# A nanobody against a bacterial enoyl-CoA hydratase

The starting design was a 115-residue nanobody that sat against helices and loops of a bacterial enoyl-CoA hydratase, using both its binding loops (CDRs) and its framework. All structures and outcomes described here are model predictions, plausible but unchecked by experiment.

Target sequence: MRIATRSLKYGFPIARTLGNCLSAATLARLVGLLGEATVIDMLYTSRLIEADEALRIGLVNEVVEDHEAVVARSDALARQIAGHAPLTLRVTKELLRRLRHRLPVVDDDDLIGMVYTSADFKEGMAAFLEKRKPNWQGR

Starting nanobody: QVQLVESGGGLVQAGGSLRLSCAASGFTFGSGQFYWYRQAPGKEREWVAAIIVLFDITEYADSVKGRFTISRDNAKNTVYLQMNSLKPEDTAVYYCYVEAYDDYWGQGTQVTVSA

Residues are numbered sequentially along each chain, without an antibody numbering scheme. CDR1 reached the target's Tyr10, Gly11, Phe12 and Asn20, while the tip of CDR2 lay against its Arg2, Tyr10, Leu30, Leu33 and Leu59. CDR3 ran along target residues Pro13, Arg16 and Thr17, and the framework covered Leu18, Tyr116, Phe121, Met125 and Phe128. Each candidate was built from the running best and compared with it.

## The polar contacts of CDR3 and CDR1

E99G, in CDR3, gave a poorer predicted binder. The binder's Glu99 had rested on the target's Pro13 and hydrogen-bonded to its Thr17. Glycine has no side chain to do either job, which may explain why the model could not place this candidate with confidence.

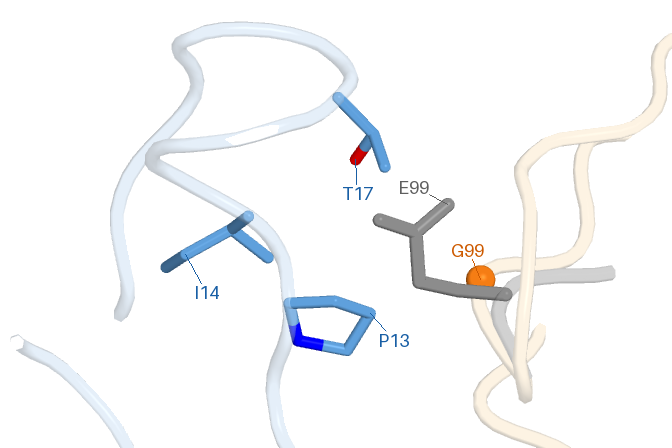
E99G near the target's Pro13, Ile14 and Thr17, with the old side chain in gray, the new in orange and target residues in blue. Only one of the repeated predictions is pictured each time, with dashes for its possible hydrogen bonds; some don't hold up in repeat predictions, and the text doesn't count them.

With Y35H, in CDR1, the nanobody became a far poorer predicted binder. Its Tyr35 had hydrogen-bonded to the target's Asn20, and with histidine no reliable pose emerged. Histidine can also form hydrogen bonds, but it is shorter and perhaps could not span the gap.

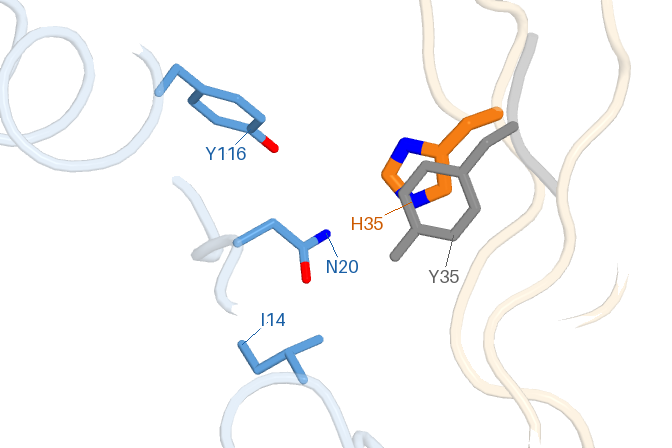
Y35H with the target's Ile14, Asn20 and Tyr116.

Y101E, in CDR3, made a better predicted binder and became the running best. The tyrosine had touched the target's Leu48 and bonded through its backbone to Arg16. Glutamate kept the Leu48 contact and, in place of that bond, formed a salt bridge with the target's Lys9. A negative charge plausibly suited a stretch bearing both lysine and arginine.

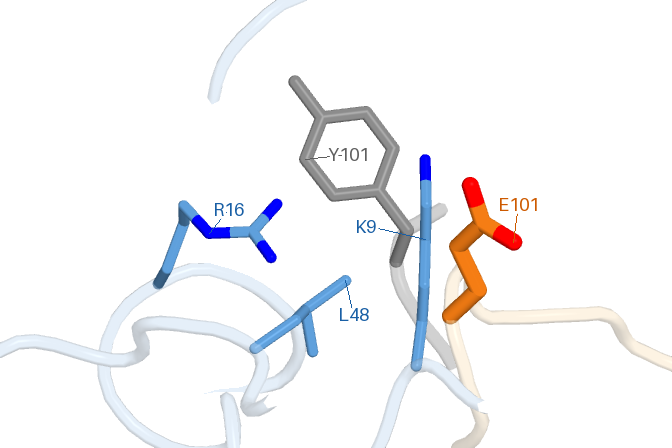
Y101E with the target's Lys9, Arg16 and Leu48.

## The tip of CDR2 and the surface around Tyr10

The L54N candidate was a much poorer predicted binder. At the tip of CDR2, Leu54 had nestled against the target's Arg2, Tyr10 and Leu59, whereas asparagine left the pose uncertain. The two side chains are similar in size, so polarity was the likely problem: an amide gives up favorable bonds to water when it enters a greasy site.

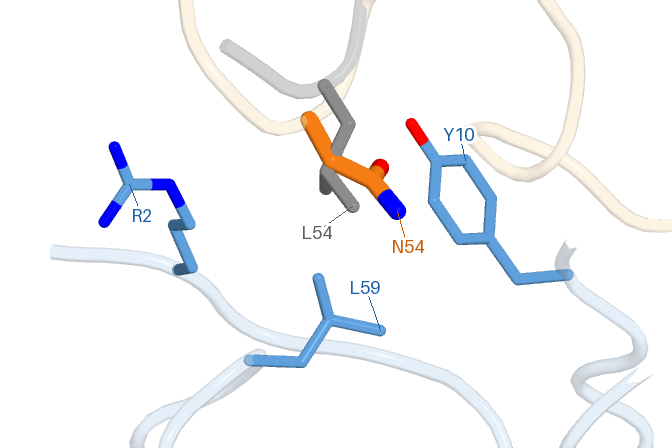
L54N with the target's Arg2, Tyr10 and Leu59.

A100V, in CDR3, was neither a better nor a poorer predicted binder, and was not kept. Alanine had only grazed the target's Pro13 and Leu48, and valine merely added a brush with Gly11. Nearby, the binder's Glu101 lost its salt bridge to Lys9 but regained the backbone bond to Arg16, and its Asp102 paired with that arginine. These shifts may have roughly canceled.

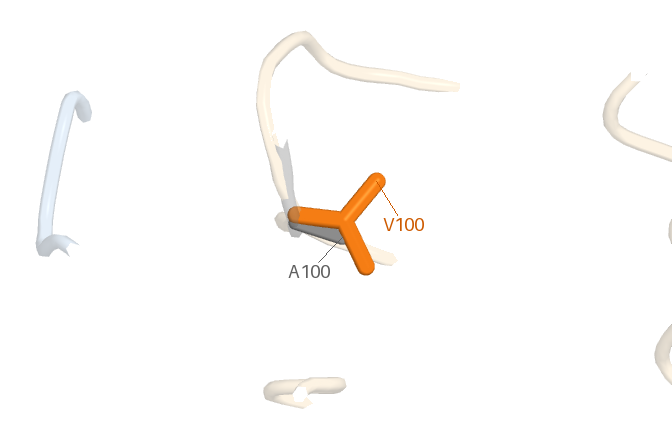
A100V, with no target residue near enough to be drawn.

A better predicted binder came from L54F, which was carried forward. Phenylalanine retained leucine's contacts with the target's Arg2, Tyr10 and Leu59 and extended to Val60. The binder's Ile57 also met the target's Leu30, and Glu101 recovered its backbone bond to Arg16. The larger ring probably filled this hydrophobic site more completely.

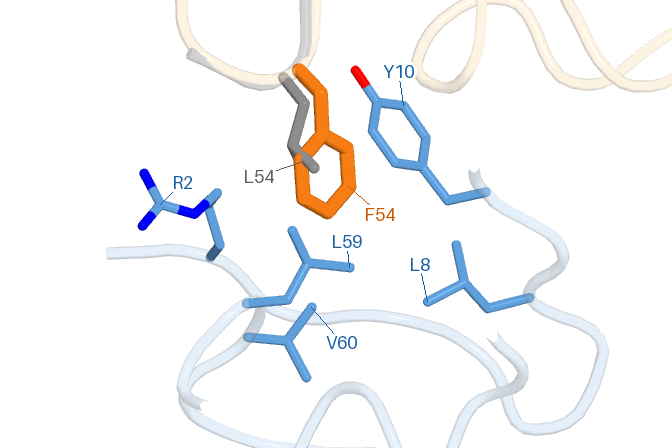
L54F with the target's Arg2, Leu8, Tyr10, Leu59 and Val60.

Q33N, in CDR1, yielded a poorer predicted binder. Glutamine had hydrogen-bonded to the target's Tyr10 and the backbone of Gly11 while leaning on Phe12. Asparagine, one carbon shorter, held only Tyr10, and the bond from the binder's Tyr35 to Asn20 also disappeared. In this setting, the shorter amide seemed to loosen the surrounding hydrogen bonds.

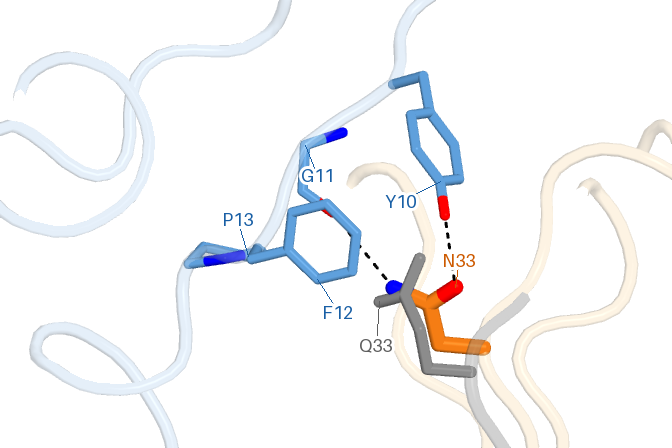
Q33N with the target's Tyr10, Gly11, Phe12 and Pro13.

Together, Q33I, F54L and Y97A produced a far poorer predicted binder. Ile33 still touched the target's Phe12 but could not make glutamine's hydrogen bonds, while Leu54 kept the same neighbors as phenylalanine. In CDR3, Ala97 gave up tyrosine's contact with the target's Leu18, and the binder's Tyr37 lost its hold on Leu18 and Tyr116. The decline could not be assigned to any one change.

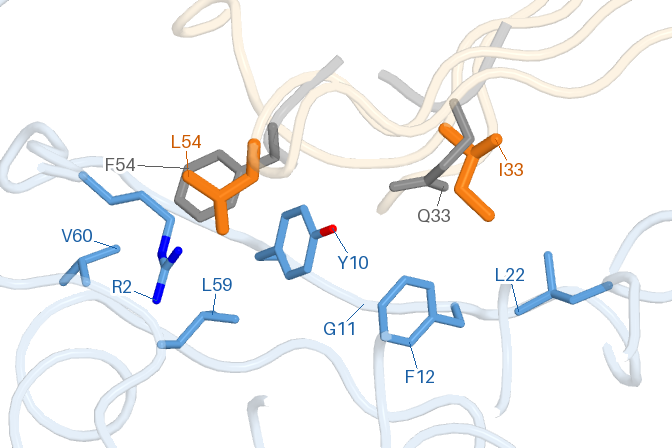
F54L and Q33I with target residues including Tyr10, Gly11, Phe12, Leu59 and Val60.

The candidate combining F54L, F55W and Y104F was a poorer predicted binder. Leu54 no longer reached the target's Val60, but Trp55 met the same residues as Phe55, and Phe104 in CDR3 stayed on the target's Phe128. The binder's Gln33 also lost its bond to Gly11. Since the combination undid the helpful L54F, it said little about either aromatic swap alone.

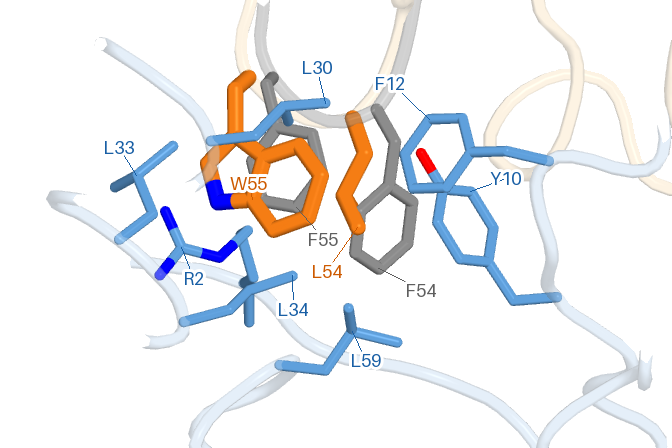
F55W and F54L with target residues including Arg2, Tyr10, Leu30, Leu33 and Leu59.

## The flanks of CDR3 and CDR2

Y97G resulted in a far poorer predicted binder. The binder's Tyr97 had lain against the target's Leu18, whereas glycine only skimmed Phe128 in a shifted pose. The binder's Gln33, Tyr35 and Tyr37 lost their hydrogen bonds to the target's Tyr10, Asn20 and Tyr116, respectively. Such widespread losses suggested that the ring helped seat the whole nanobody.

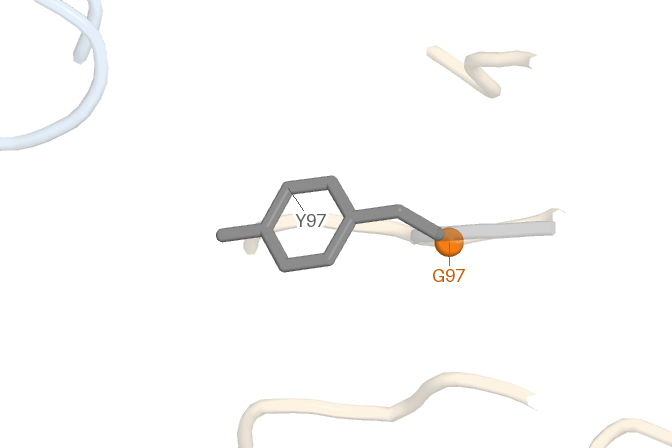
Y97G, with the old binder laid onto the new pose and no target residue close enough to be drawn.

The nanobody carrying F55Y was a much poorer predicted binder. Its Phe55 had been surrounded by the target's Arg2, Tyr10, Leu30, Leu33, Leu34 and Leu59, and tyrosine gave no dependable pose. The only addition was a hydroxyl group, which may have lacked room or a hydrogen-bond partner among the leucines.

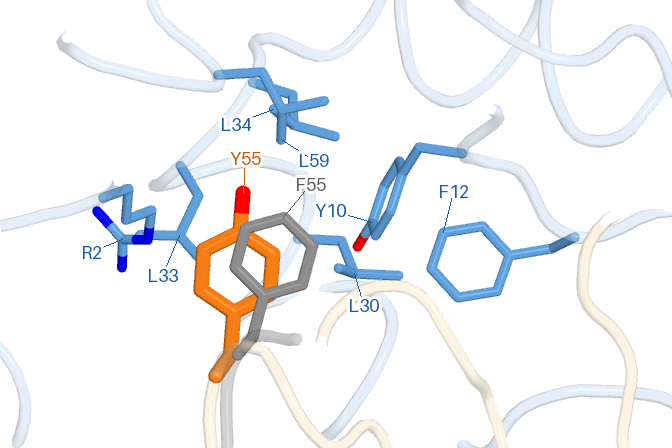
F55Y with target residues including Tyr10, Phe12, Leu30, Leu33, Leu34 and Leu59.

E59F, further along CDR2, led to a far poorer predicted binder. Glutamate had hydrogen-bonded to the target's Ser23, and with phenylalanine the model found no convincing arrangement. A bulky ring unable to accept that bond was probably ill suited to this polar spot.

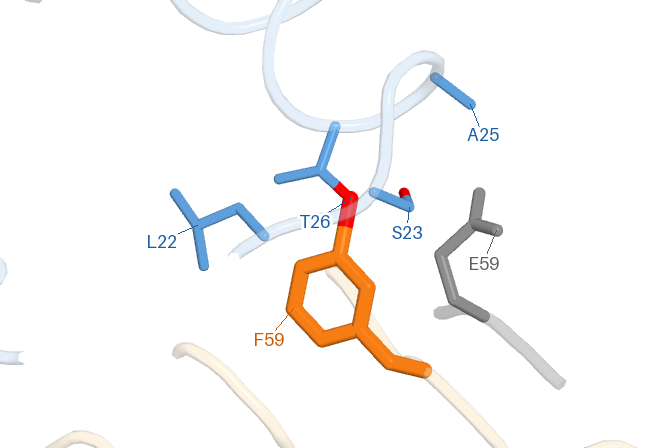
E59F with the target's Leu22, Ser23, Ala25 and Thr26.

D103G, in CDR3, was a better predicted binder and took over as the running best. Aspartate had pressed against the target's Thr17, while glycine made only glancing contact with Thr17 and Phe128. The binder's Glu101 lost its salt bridge to Lys9, and its Ile57 left Leu30. The contacts did not explain the gain, though removing an unpaired charge or freeing the backbone might have helped.

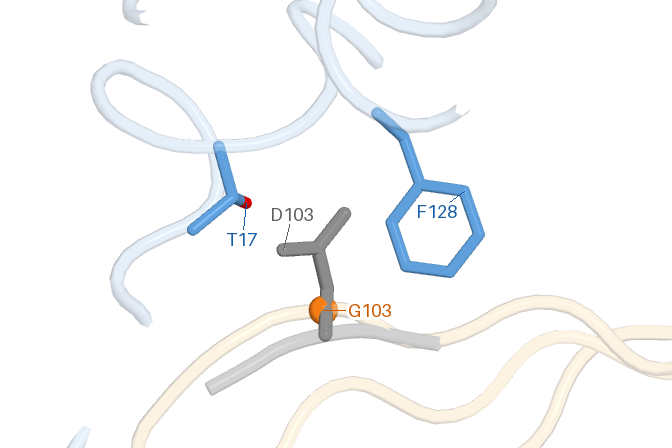
D103G with the target's Thr17 and Phe128.

Y97R gave a poorer predicted binder. Arginine still touched the target's Leu18, as tyrosine had, but the binder's neighboring Glu99 no longer lay snugly against Pro13 and Thr17. A flexible, charged chain apparently supported this region less well than a flat ring.

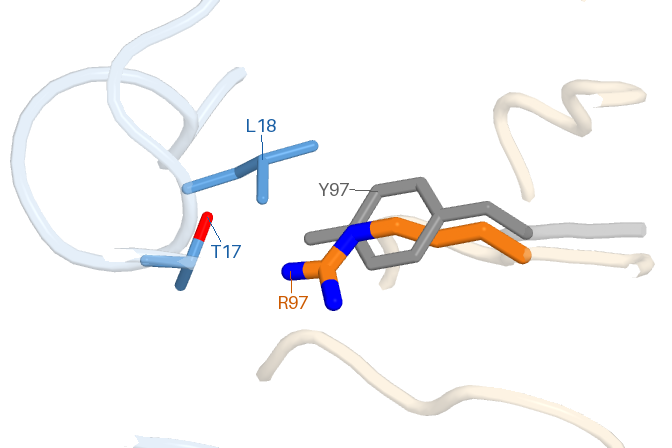
Y97R with the target's Thr17 and Leu18.

With F55P, the candidate was a poorer predicted binder. Of phenylalanine's target contacts, proline retained only Leu33. The binder's Val53 and Phe54 formed new backbone hydrogen bonds to the target's Tyr10, but its Gln33 lost the bonds to Tyr10 and Gly11. The new bonds probably could not repay the loss of so much hydrophobic contact.

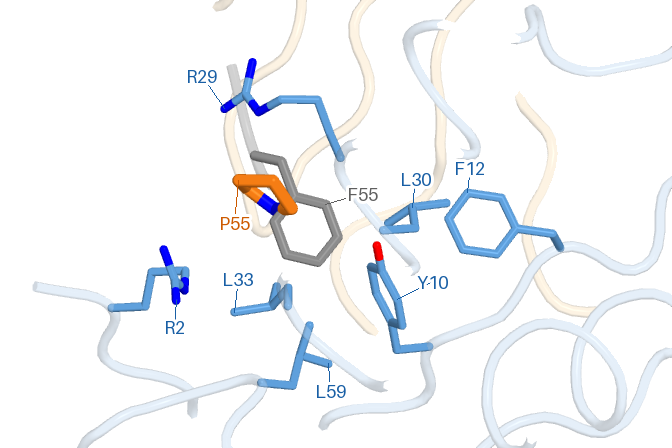
F55P with target residues including Tyr10, Leu30, Leu33 and Leu59.

## Across the three loops

Q33N, E59D and E99Q together made a better predicted binder, and all were carried forward. This time Asn33 kept glutamine's bonds to the target's Tyr10 and Gly11 and its contact with Phe12. Asp59 bonded to the target's Thr26 as well as Ser23. Gln99 preserved the bond to Thr17 and added one to Asn20, perhaps because an amide can donate hydrogen bonds as well as accept them. The binder's Ile52 and Ile57 also settled against the target's Leu30.

No single change could take the credit. Q33N had been unfavorable alone in an earlier background, so its effect either depended on its neighbors or was outweighed here.

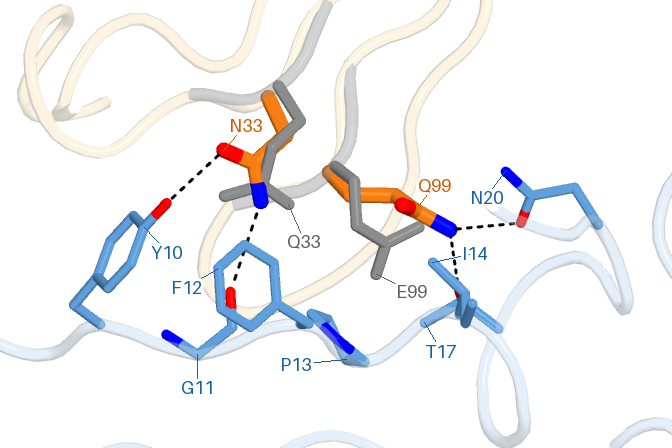
E99Q and Q33N with target residues including Tyr10, Gly11, Phe12, Thr17 and Asn20.

The combination of F54I, F55D and A100Q was a far poorer predicted binder. Ile54 lost the target's Arg2 and Val60 while picking up Leu33. Asp55 traded all of phenylalanine's hydrophobic contacts for a salt bridge with the target's Arg2, and Gln100, like alanine, hardly reached the target. The binder's Tyr35 also lost its bond to Asn20. Stripping the CDR2 tip of its rings was a plausible cause, although the changes were not separated.

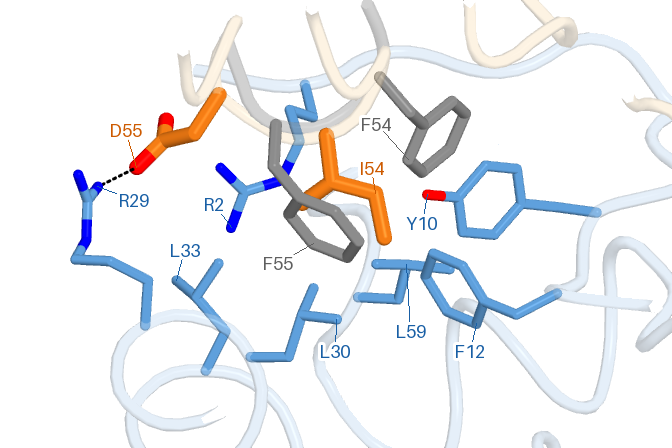
F54I and F55D with target residues including Arg2, Tyr10, Leu30, Leu33 and Leu59.

Y97Q produced a poorer predicted binder. Tyrosine had by now added a hydrogen bond to the target's Thr17 to its contact with Leu18, and glutamine kept only the latter. The binder's Tyr35 and Gln99 both lost their bonds to Asn20. As with arginine, merely touching Leu18 seemed insufficient to hold neighboring side chains in place.

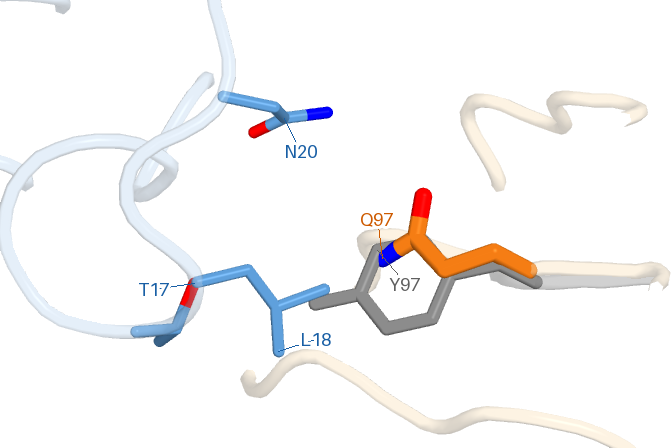
Y97Q with the target's Thr17, Leu18 and Asn20.

## The whole interface

The best design overall carried Q33N, L54F, E59D, E99Q, Y101E and D103G. It was a far better predicted binder than the starting nanobody, and its interface was modeled with confidence.

Its sequence: QVQLVESGGGLVQAGGSLRLSCAASGFTFGSGNFYWYRQAPGKEREWVAAIIVFFDITDYADSVKGRFTISRDNAKNTVYLQMNSLKPEDTAVYYCYVQAEDGYWGQGTQVTVSA

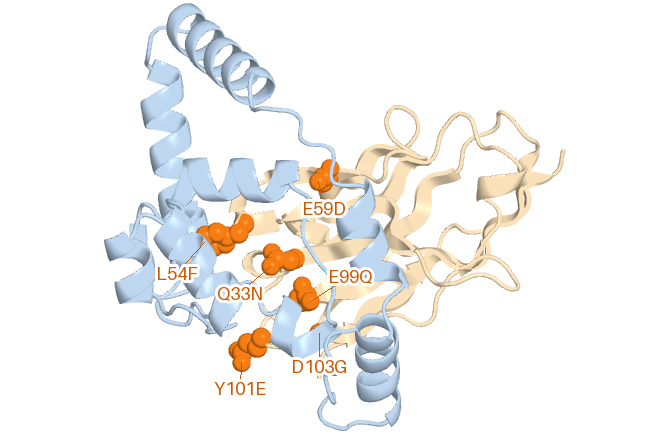
The final complex, with the target in pale blue, the binder in pale orange and side chains that differ from the start as orange spheres.

The predictions favored hydrophobic rings at the tip of CDR2, with Phe54 reaching the target's Val60 and Phe55 lying among its leucines. They also favored Tyr97 against the target's Leu18 and Tyr35 bonded to its Asn20. Around these anchors, the preferred set was polar: an amide at binder position 33 for Tyr10 and Gly11, an acid at 59 for Ser23 and Thr26, and glutamine at 99 for Thr17 and Asn20. In CDR3, glutamate was favored at 101, although its salt bridge did not persist, and glycine at 103.

The binder's Tyr37, Trp47 and Trp105 covered the surface formed by the target's Leu18, Tyr116, Phe121, Met125 and Phe128, but were never varied. Neither was its Asp62, which remained near the like-charged target residue Asp109.

The predictions argued against polar groups at binder positions 54 and 55, even a single added hydroxyl at 55, and against proline at 55 or a bulky ring at 59. They likewise disfavored histidine at 35, glycine at 99 and every replacement tried for Tyr97.